# Side-chain replacements in a minibinder against an acetyltransferase

The target was an acetyltransferase from Actinomycetes.

Target sequence: MPIRLATPADLALLPALQLAAGAAFRAVGMAEIADAPPPGAEEFAPHQRLGHLWVTVDDADRPQGFVLVRLLDGCAHIEQVSVHPAAAGRGLGRELIDHVAGWAAGRGLDALTLSTFRSVPWNAPYYRRLGFRELTEHQLTDGLRQVLAEEAALGLTDRVCMRRGGGSDARRG

Starting minibinder sequence: SEDEEDEGLSPEELQALWAELLRRLARAVERGDKERMRRTLRRMARRYGHGFVRQPIMEVLYGHFYE

Here is the predicted structure of the unmutated complex.
């Protein structure tokens, strides 16, 4: 599926994509989680305006998945990757991440980073297959420490950061 | 109630609870145990809110079901 920058018109379609991704909760009888309102289009607008939000699209140019990033310490920090369940199993998450990697290299960014749940046994192996390596505590940059602190303030704990690309050049600090 | 038992937890105890619930959910997902998934999700939703837990848990499910 082609990958392109999200347009303002795409933003209205992303909440429905996230809601559809919640179908797994209905399958286990947790409709109240599945039906909880997703983030509105306004939560994506800053990333779209910066050119930091990409969509993968079908033959009708409709979004089937997306990735958004935040620039952090000279790296592209992936904040979210989502794929519509009807398009699942096609490697679209990998294609979106690889697209961001090519984009980051073209902009002279050092690497891709992300955070993921440590206790979910398939998360780190999945990202490892995509070329990420887990960072130890002493390898965390100040920006990644701040990301973890922000997540913890929201209750999102048990996280590990991972990095894909060359080591920090630091450009000497 | 379970919610009352969770109140007053230290930050370290809350972190341990979240990690434990994530491990339980992941195990239930691997086994296809829908009843255990439901019970675990209900505990998480009671603690953190139904809207809050959807996105974090889709990160768990995404790596397993939507790759």
């Amino acid at each position: 599926m082609p990958i392109r920058l999200a347009t303002p018109a795409d933003l209205a379609l992303l909440p429905a994509l996230q809601l559809a991704a919640g179908a797994a909760f209905r399958a286990v009888g947790m409709a109240e989680i599945a039906d909880a309102p997703p983030p509105g289009a306004e939560e994506f607008a800053p990333h779209q305006r910066l050119g930091h939000l990409w969509v993968t699209v079908d033959d009708a140019d409709r979004p089937q998945g997306f990735v958004l990033v935040r620039l952090l310490d000279g790296c592209a920090h992936i904040e979210q990757v989502s794929v519509h369940p009807a398009a699942a199993g096609r490697g679209l998450g990998r294609e979106l991440i690889d697209h961001v990697a090519g984009w980051a290299a073209g902009r002279g960014l050092d690497a891709l980073t992300l955070s993921t749940f440590r206790s979910v046994p398939w998360n780190a192996p999945y990202y490892r297959r995509l070329g990420f390596r887990e960072l130890t505590e002493h390898q965390l940059t100040d920006g990644l420490r701040q990301v973890l602190a922000e997540e913890a303030a929201l209750g999102l704990t048990d996280r590990v950061c991972m990095r894909r690309g060359g080591g920090s050049d630091a450009r000497r600090g | 109630s379970e919610d009352e038992e969770d109140e007053g937890l230290s930050p370290e105890e809350l972190q341990a609870l979240w990690a434990e619930l994530l491990r339980r959910l992941a195990r239930a997902v691997e086994r296809g145990d829908k009843e255990r998934m439901r019970r675990t999700l209900r505990r998480m939703a009671r603690r953190y809110g139904h809207g809050f837990v959807r996105q974090p848990i889709m990160e768990v499910l995404y790596g397993h079901f939507y790759e």

All structures and binding outcomes here are a model's in silico predictions, not measurements.

## The helical binding face

The first candidate, L22→V in binder helix 1, was predicted to stabilize the complex and became the incumbent. Leucine had touched target F117 and D158, whereas valine kept only F117. The shorter hydrophobic side chain may have suited the aromatic ring without crowding the charged aspartate. Elsewhere, hydrogen bonds formed from binder Q15 to target T157 and from binder E59 to target T116, while binder R23 lost its bond to target S119.

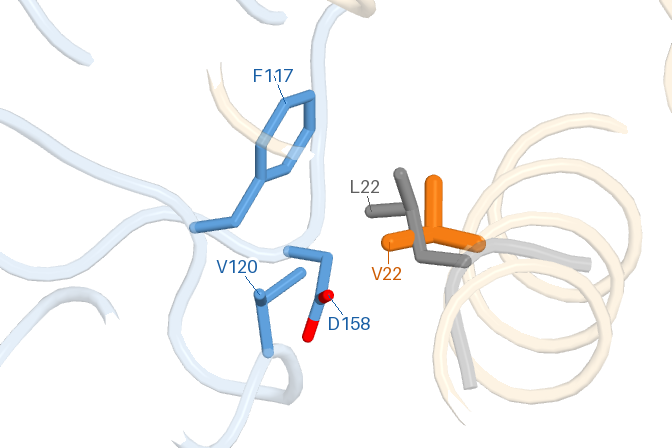
L22→V is shown with the old side chain in gray, the new one in orange, and target F117, V120 and D158 in blue. In every panel, a dashed line is a polar contact in that particular model; the description keeps to bonds found in a majority of the models.

The next candidate combined A26→R, L41→Y and M58→H, one in each helix, and was strongly disfavored by the calculation. In the incumbent, A26 lay against target V120 and W122, L41 against target F25, M30 and I33, and M58 against target A21 and F25. The candidate could not be placed reliably on the target. Larger or more polar groups plausibly fitted these hydrophobic surfaces poorly, but no single replacement could be blamed.

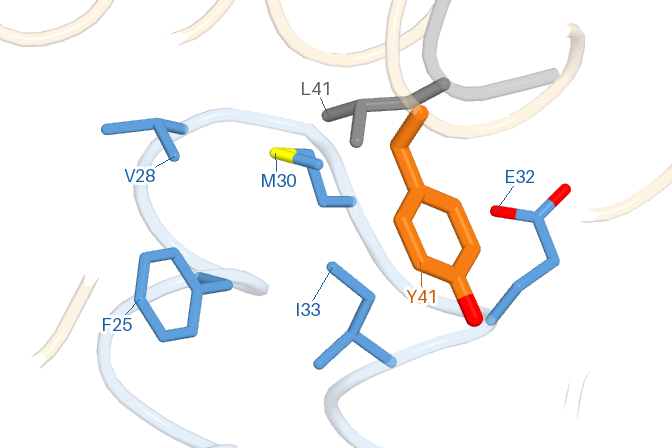
L41→Y is shown with target F25, V28, M30, E32 and I33.

A26→V, alone in helix 1, was predicted to be harmful. Valine retained the contacts with target V120 and W122 and added P121. Along the same helix, however, binder W18 lost its hydrogen bond to the target T157 backbone, and binder R23 left target S119. The branched side chain may have displaced a helix that sat closer with alanine.

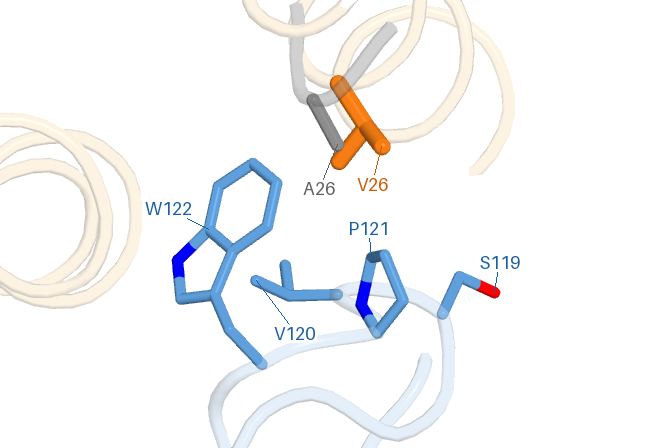
A26→V is shown beside target S119, V120, P121 and W122.

In helix 3, R54→Y was computed to be highly unfavorable. The arginine had hydrogen-bonded to the backbone of target Q18, L19, I33 and A34 while resting against L19, I33 and A36. With tyrosine, no dependable binding arrangement emerged. Arginine can donate hydrogen bonds to several backbone carbonyls at once, a role that a rigid ring with one hydroxyl probably could not fill.

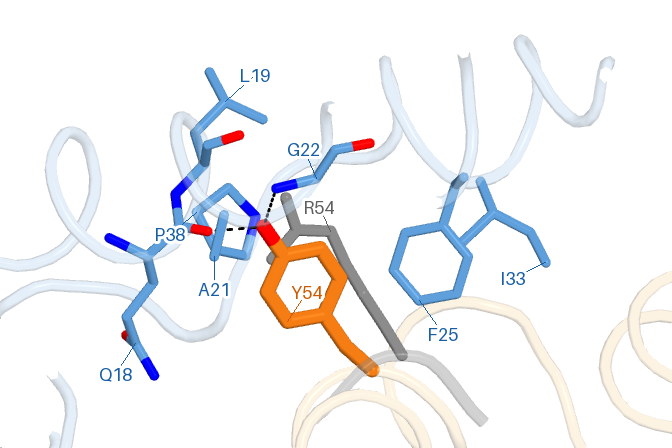
R54→Y is shown among target Q18, L19, F25, I33 and their neighbors.

## Helix 3 and the flanking contacts

The calculation favored G63→F in helix 3, and this candidate became the incumbent. Glycine had only grazed target W122 and N123, whereas phenylalanine reached target Y126 and Y127. The ring probably covered aromatic surface that glycine, lacking a side chain, had left open. Next to it, binder Y62 shifted from target A24 to V83.

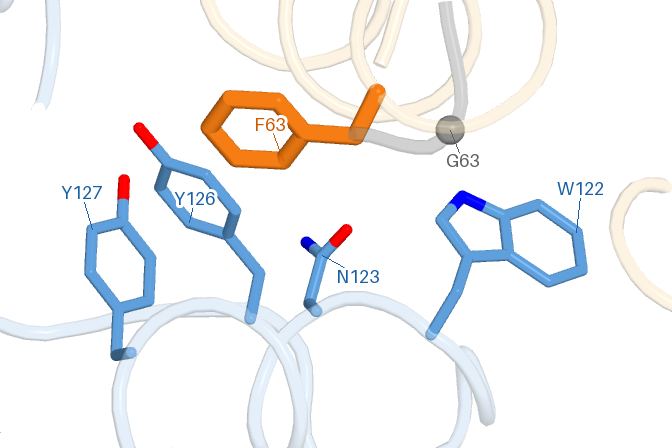
G63→F is shown with target W122, N123, Y126 and Y127.

A candidate carrying W18→F in helix 1 with E59→G and Y62→V in helix 3 was predicted to destabilize the complex severely. Binder W18 had covered target F117 and the G155–T157 loop, binder E59 had hydrogen-bonded to target Y127, and binder Y62 had met target V83 and A88. No trustworthy complex was obtained. Each replacement removed both bulk and a hydrogen-bonding group, and their effects could not be separated.

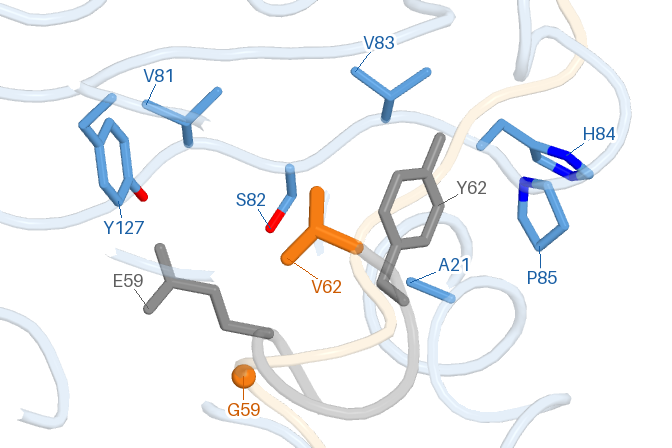
Y62→V and E59→G are laid onto the earlier design's pose, near target V83, H84, P85 and Y127.

Y62→F in helix 3 was computed to be unfavorable. Without its hydroxyl, the ring moved from target V83 and A88 to A24 and F25, and binder Y66 lost contact with target A24 and A88. The hydroxyl may have helped orient the ring so that both binder tyrosines had room.

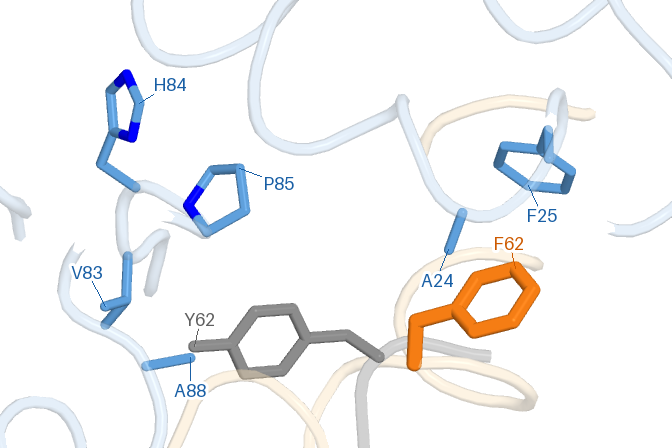
Y62→F is shown with target A24, F25, V83 and A88.

Together, R38→P and R42→V in helix 2 and E59→L in helix 3 were predicted to be very harmful. Binder R38 had contacted target G29 and M30, and binder R42 had touched target M30 and formed a salt bridge with target E32. Leucine could not reproduce the hydrogen bond from binder E59 to target Y127. The candidate's position on the target was uncertain. Lost polar interactions, distortion of the helix by proline, or both could have been responsible.

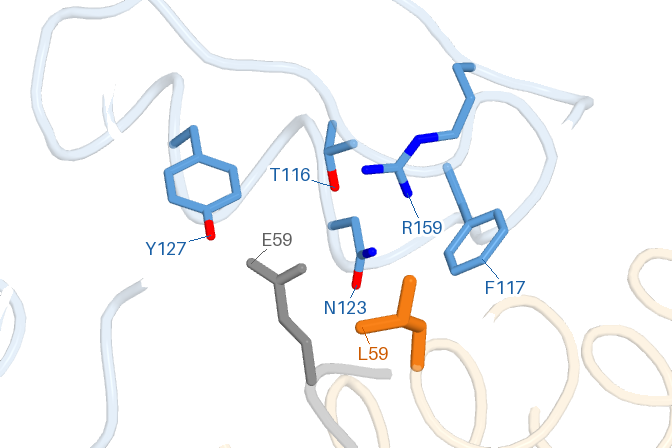
E59→L is laid onto the earlier design's pose, with target T116, F117, N123, Y127 and R159.

## Around target W122, F117 and I33

E30→I in helix 1 was disfavored by the calculation. Both side chains lay against target W122, so the more hydrophobic one gained no new partner. Binder F63 picked up W122, but binder V60 lost it, and binder R54 and Y62 lost target A36 and V83, respectively. A flexible, helix-compatible glutamate may have suited this site better than a branched isoleucine.

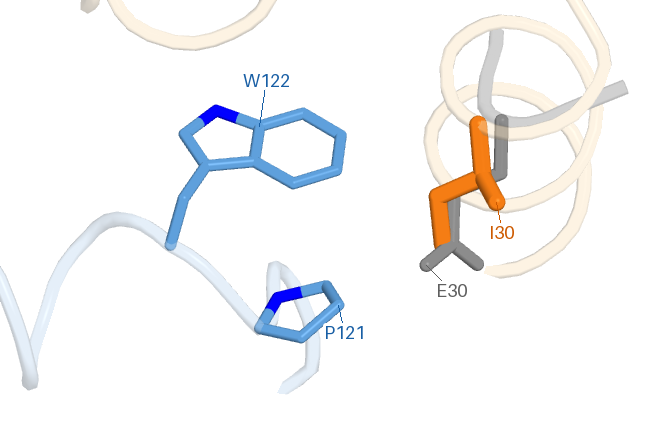
E30→I is shown beside target P121 and W122.

P56→N in helix 3 was predicted to be harmless but offered no clear gain, so the incumbent stayed. Proline had touched target F117 and L156, and asparagine kept only L156. Gains elsewhere, including binder V53 against target I33, may have offset losses such as the hydrogen bond from binder R54 to the target I33 backbone.

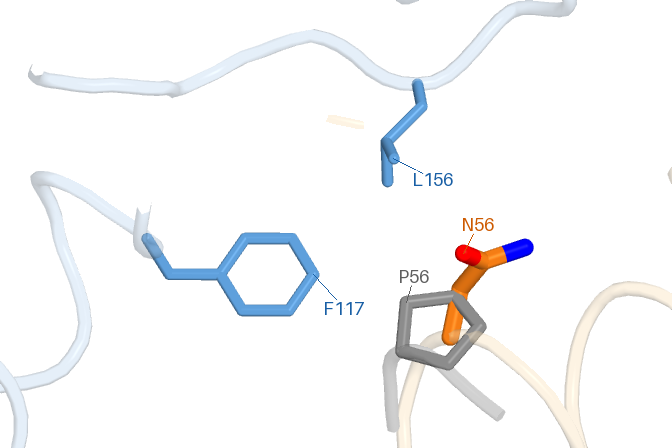
P56→N is shown with target F117 and L156.

In helix 1, V22→A was computed to be strongly unfavorable. Valine had rested on target F117, and with alanine the model found no convincing placement for the binder. Given the earlier preference for valine over leucine, this suggested an optimum in size, with a methyl group too small to support the contact.

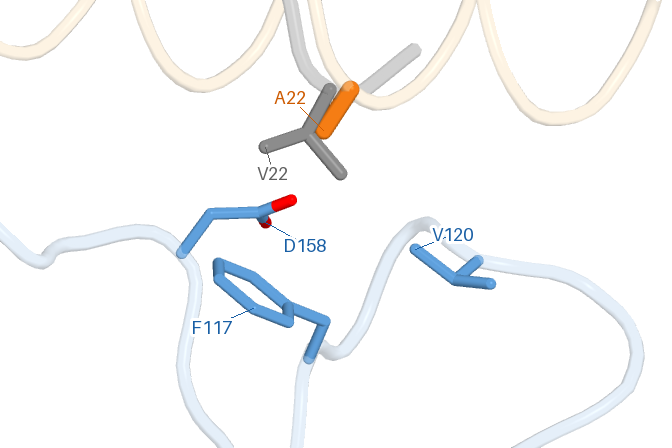
V22→A is shown near target F117, V120 and D158.

V53→K in helix 3 was predicted to destabilize the complex greatly. Valine had only brushed target F25 and I33, and the lysine candidate gave no reliable structure of the complex, so lost contacts explained little. A long, charged side chain may have been hard to accommodate beside these hydrophobic residues.

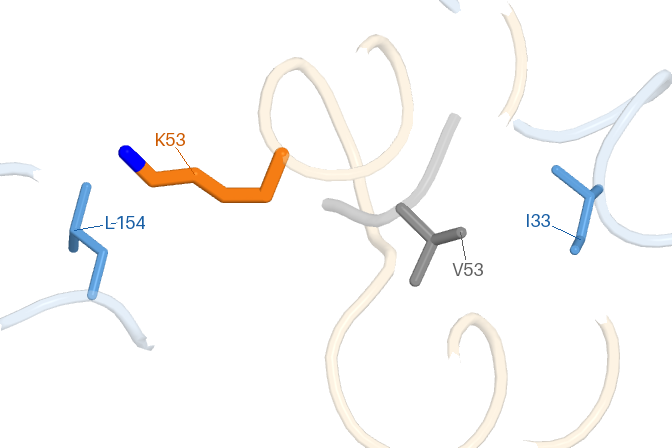
V53→K is laid onto the earlier design's pose, with target I33 and L154.

## Helix 2 and the target's loops

The combination of T40→I and R47→Q in helix 2 with P56→N in helix 3 was predicted to be helpful, and all three were carried forward. Neither helix 2 position contacted the target consistently before or after, and binder N56 again touched only target L156. Binder R38 gained a hydrogen bond to the target V28 backbone, but that had also happened with P56→N alone. Since that replacement had been neutral, the benefit appeared to require at least one of the helix 2 changes, perhaps acting through the binder's own fold.

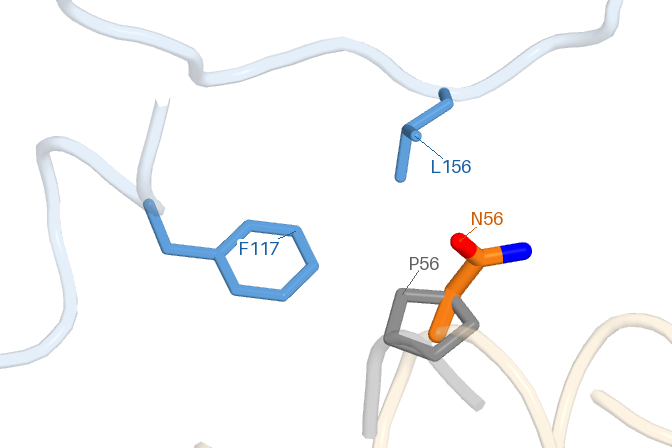
P56→N is shown beside target F117 and L156.

The calculation strongly disfavored a candidate with R38→L in helix 2 and Y62→F and F63→E in helix 3. Leucine stayed against target G29 and M30 but lost arginine's packing and backbone hydrogen bond with target V28. Binder positions 62 and 63, which had no persistent contacts in this incumbent, now touched target A24 and W122, respectively. These added contacts evidently did not compensate. Y62→F had been unfavorable alone, but each replacement's share here was unresolved.

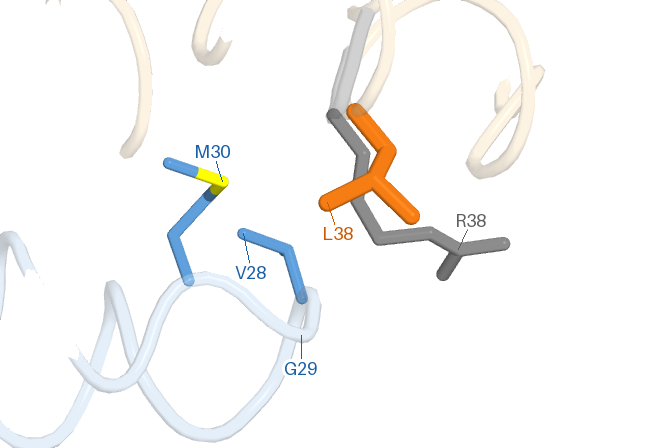
R38→L is shown with target V28, G29 and M30.

W18→Y in helix 1 was predicted to be very harmful. Tyrosine still met target F117, G155 and L156, but lost both the packing against T157 and the hydrogen bond to its backbone. Binder I57 also parted from target F117. The larger indole of tryptophan, with its NH donor, seemed to span this loop in a way that tyrosine could not.

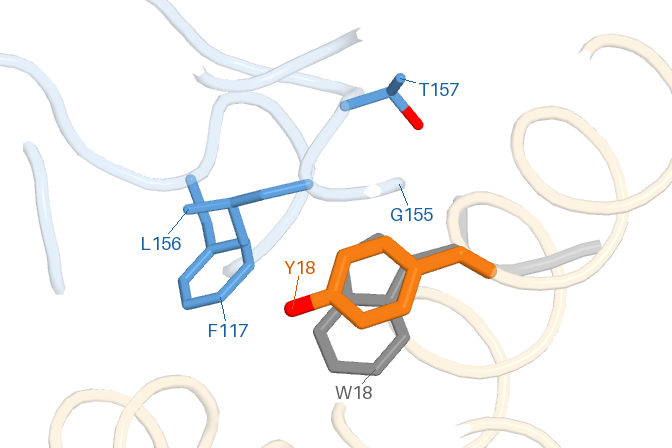
W18→Y is shown with target F117, G155, L156 and T157.

R36→E in helix 2 was computed to be favorable and entered the incumbent. Neither residue made lasting contact with the target. Elsewhere, binder E59 exchanged target F117 and a salt bridge with R159 for packing and a hydrogen bond with target Y127, and binder V60 regained target W122. The charge reversal may have eased repulsion within the arginine-rich helix, although the contacts gave no direct explanation.

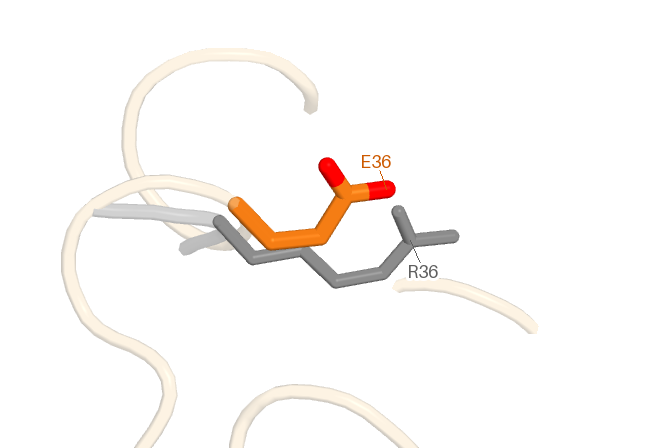
R36→E is shown with no target residue close enough to be drawn.

## Helix 1 against the target's aromatic residues

E30→A in helix 1 was predicted to destabilize the complex. Glutamate had lain against target W122, which alanine scarcely reached. Binder V60 also lost its packing there, and binder E59 returned from target Y127 to F117 and R159. Taken with the isoleucine result, this suggested that glutamate's reach or polarity mattered more than hydrophobicity.

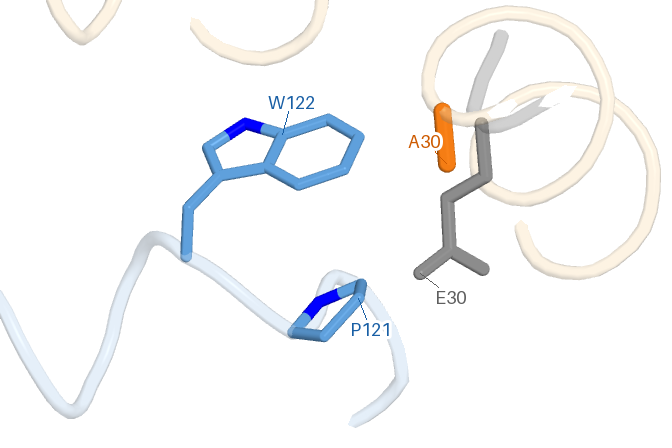
E30→A is shown near target P121 and W122.

V22→S, also in helix 1, was disfavored by the calculation. Serine still touched target F117, but binder W18 lost its hydrogen bond to the target T157 backbone. A small polar group was probably a poorer partner for the ring than valine. The penalty was milder than for alanine, although the two were tested on different incumbents.

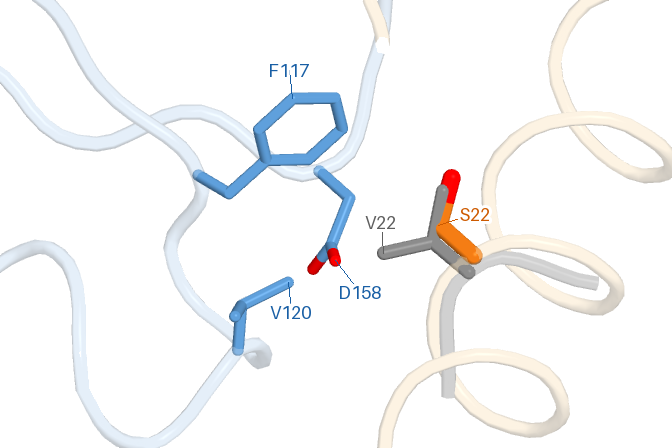
V22→S is shown with target F117, V120 and D158.

## The whole interface

The best design carried L22→V, R36→E, T40→I, R47→Q, P56→N and G63→F. It was computed to be far more favorable than the starting design, and its interface was predicted with confidence.

Final sequence: SEDEEDEGLSPEELQALWAELVRRLARAVERGDKEEMRRILRRMARQYGHGFVRQNIMEVLYFHFYE

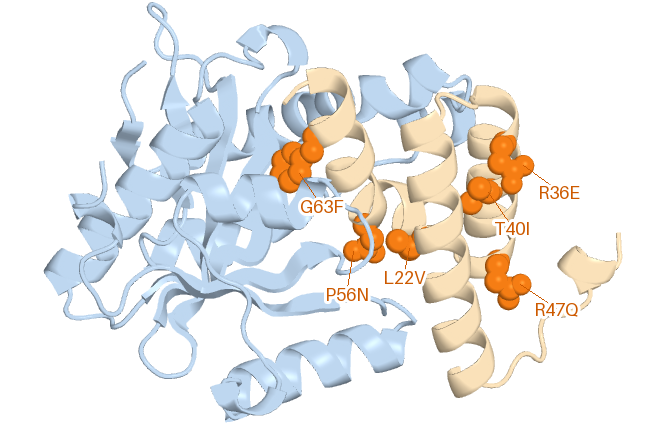
The whole final complex is shown with the target in pale blue, the binder in pale orange, and side chains that differ from the start as orange spheres.

On binder helix 1, the predictions favored tryptophan at position 18, spanning target F117 and the G155–T157 loop, and a medium-sized hydrophobic residue at 22, where valine outperformed leucine, alanine and serine. Near target V120 and W122, they preferred alanine to valine at binder position 26, and glutamate to isoleucine or alanine at 30.

On helix 3, they favored arginine at 54 for hydrogen bonds to the target backbone, and an aromatic ring at 63 against target Y126 and Y127. Tyrosine was preferred at 62, where it hydrogen-bonded to the target V83 backbone in the final model. Binder L41, I57, M58 and L61 covered target F25, while binder R38, R42 and E59 supplied polar contacts, although none of these was tested alone. Binder position 56 tolerated proline or asparagine, and helix 2 positions outside the interface offered further predicted gains.

The predictions argued against lysine at binder position 53, added bulk at 26, a side chain smaller than valine at 22, and replacements that altered the hydrogen-bonding groups of W18, R54 or Y62, even when one aromatic ring replaced another.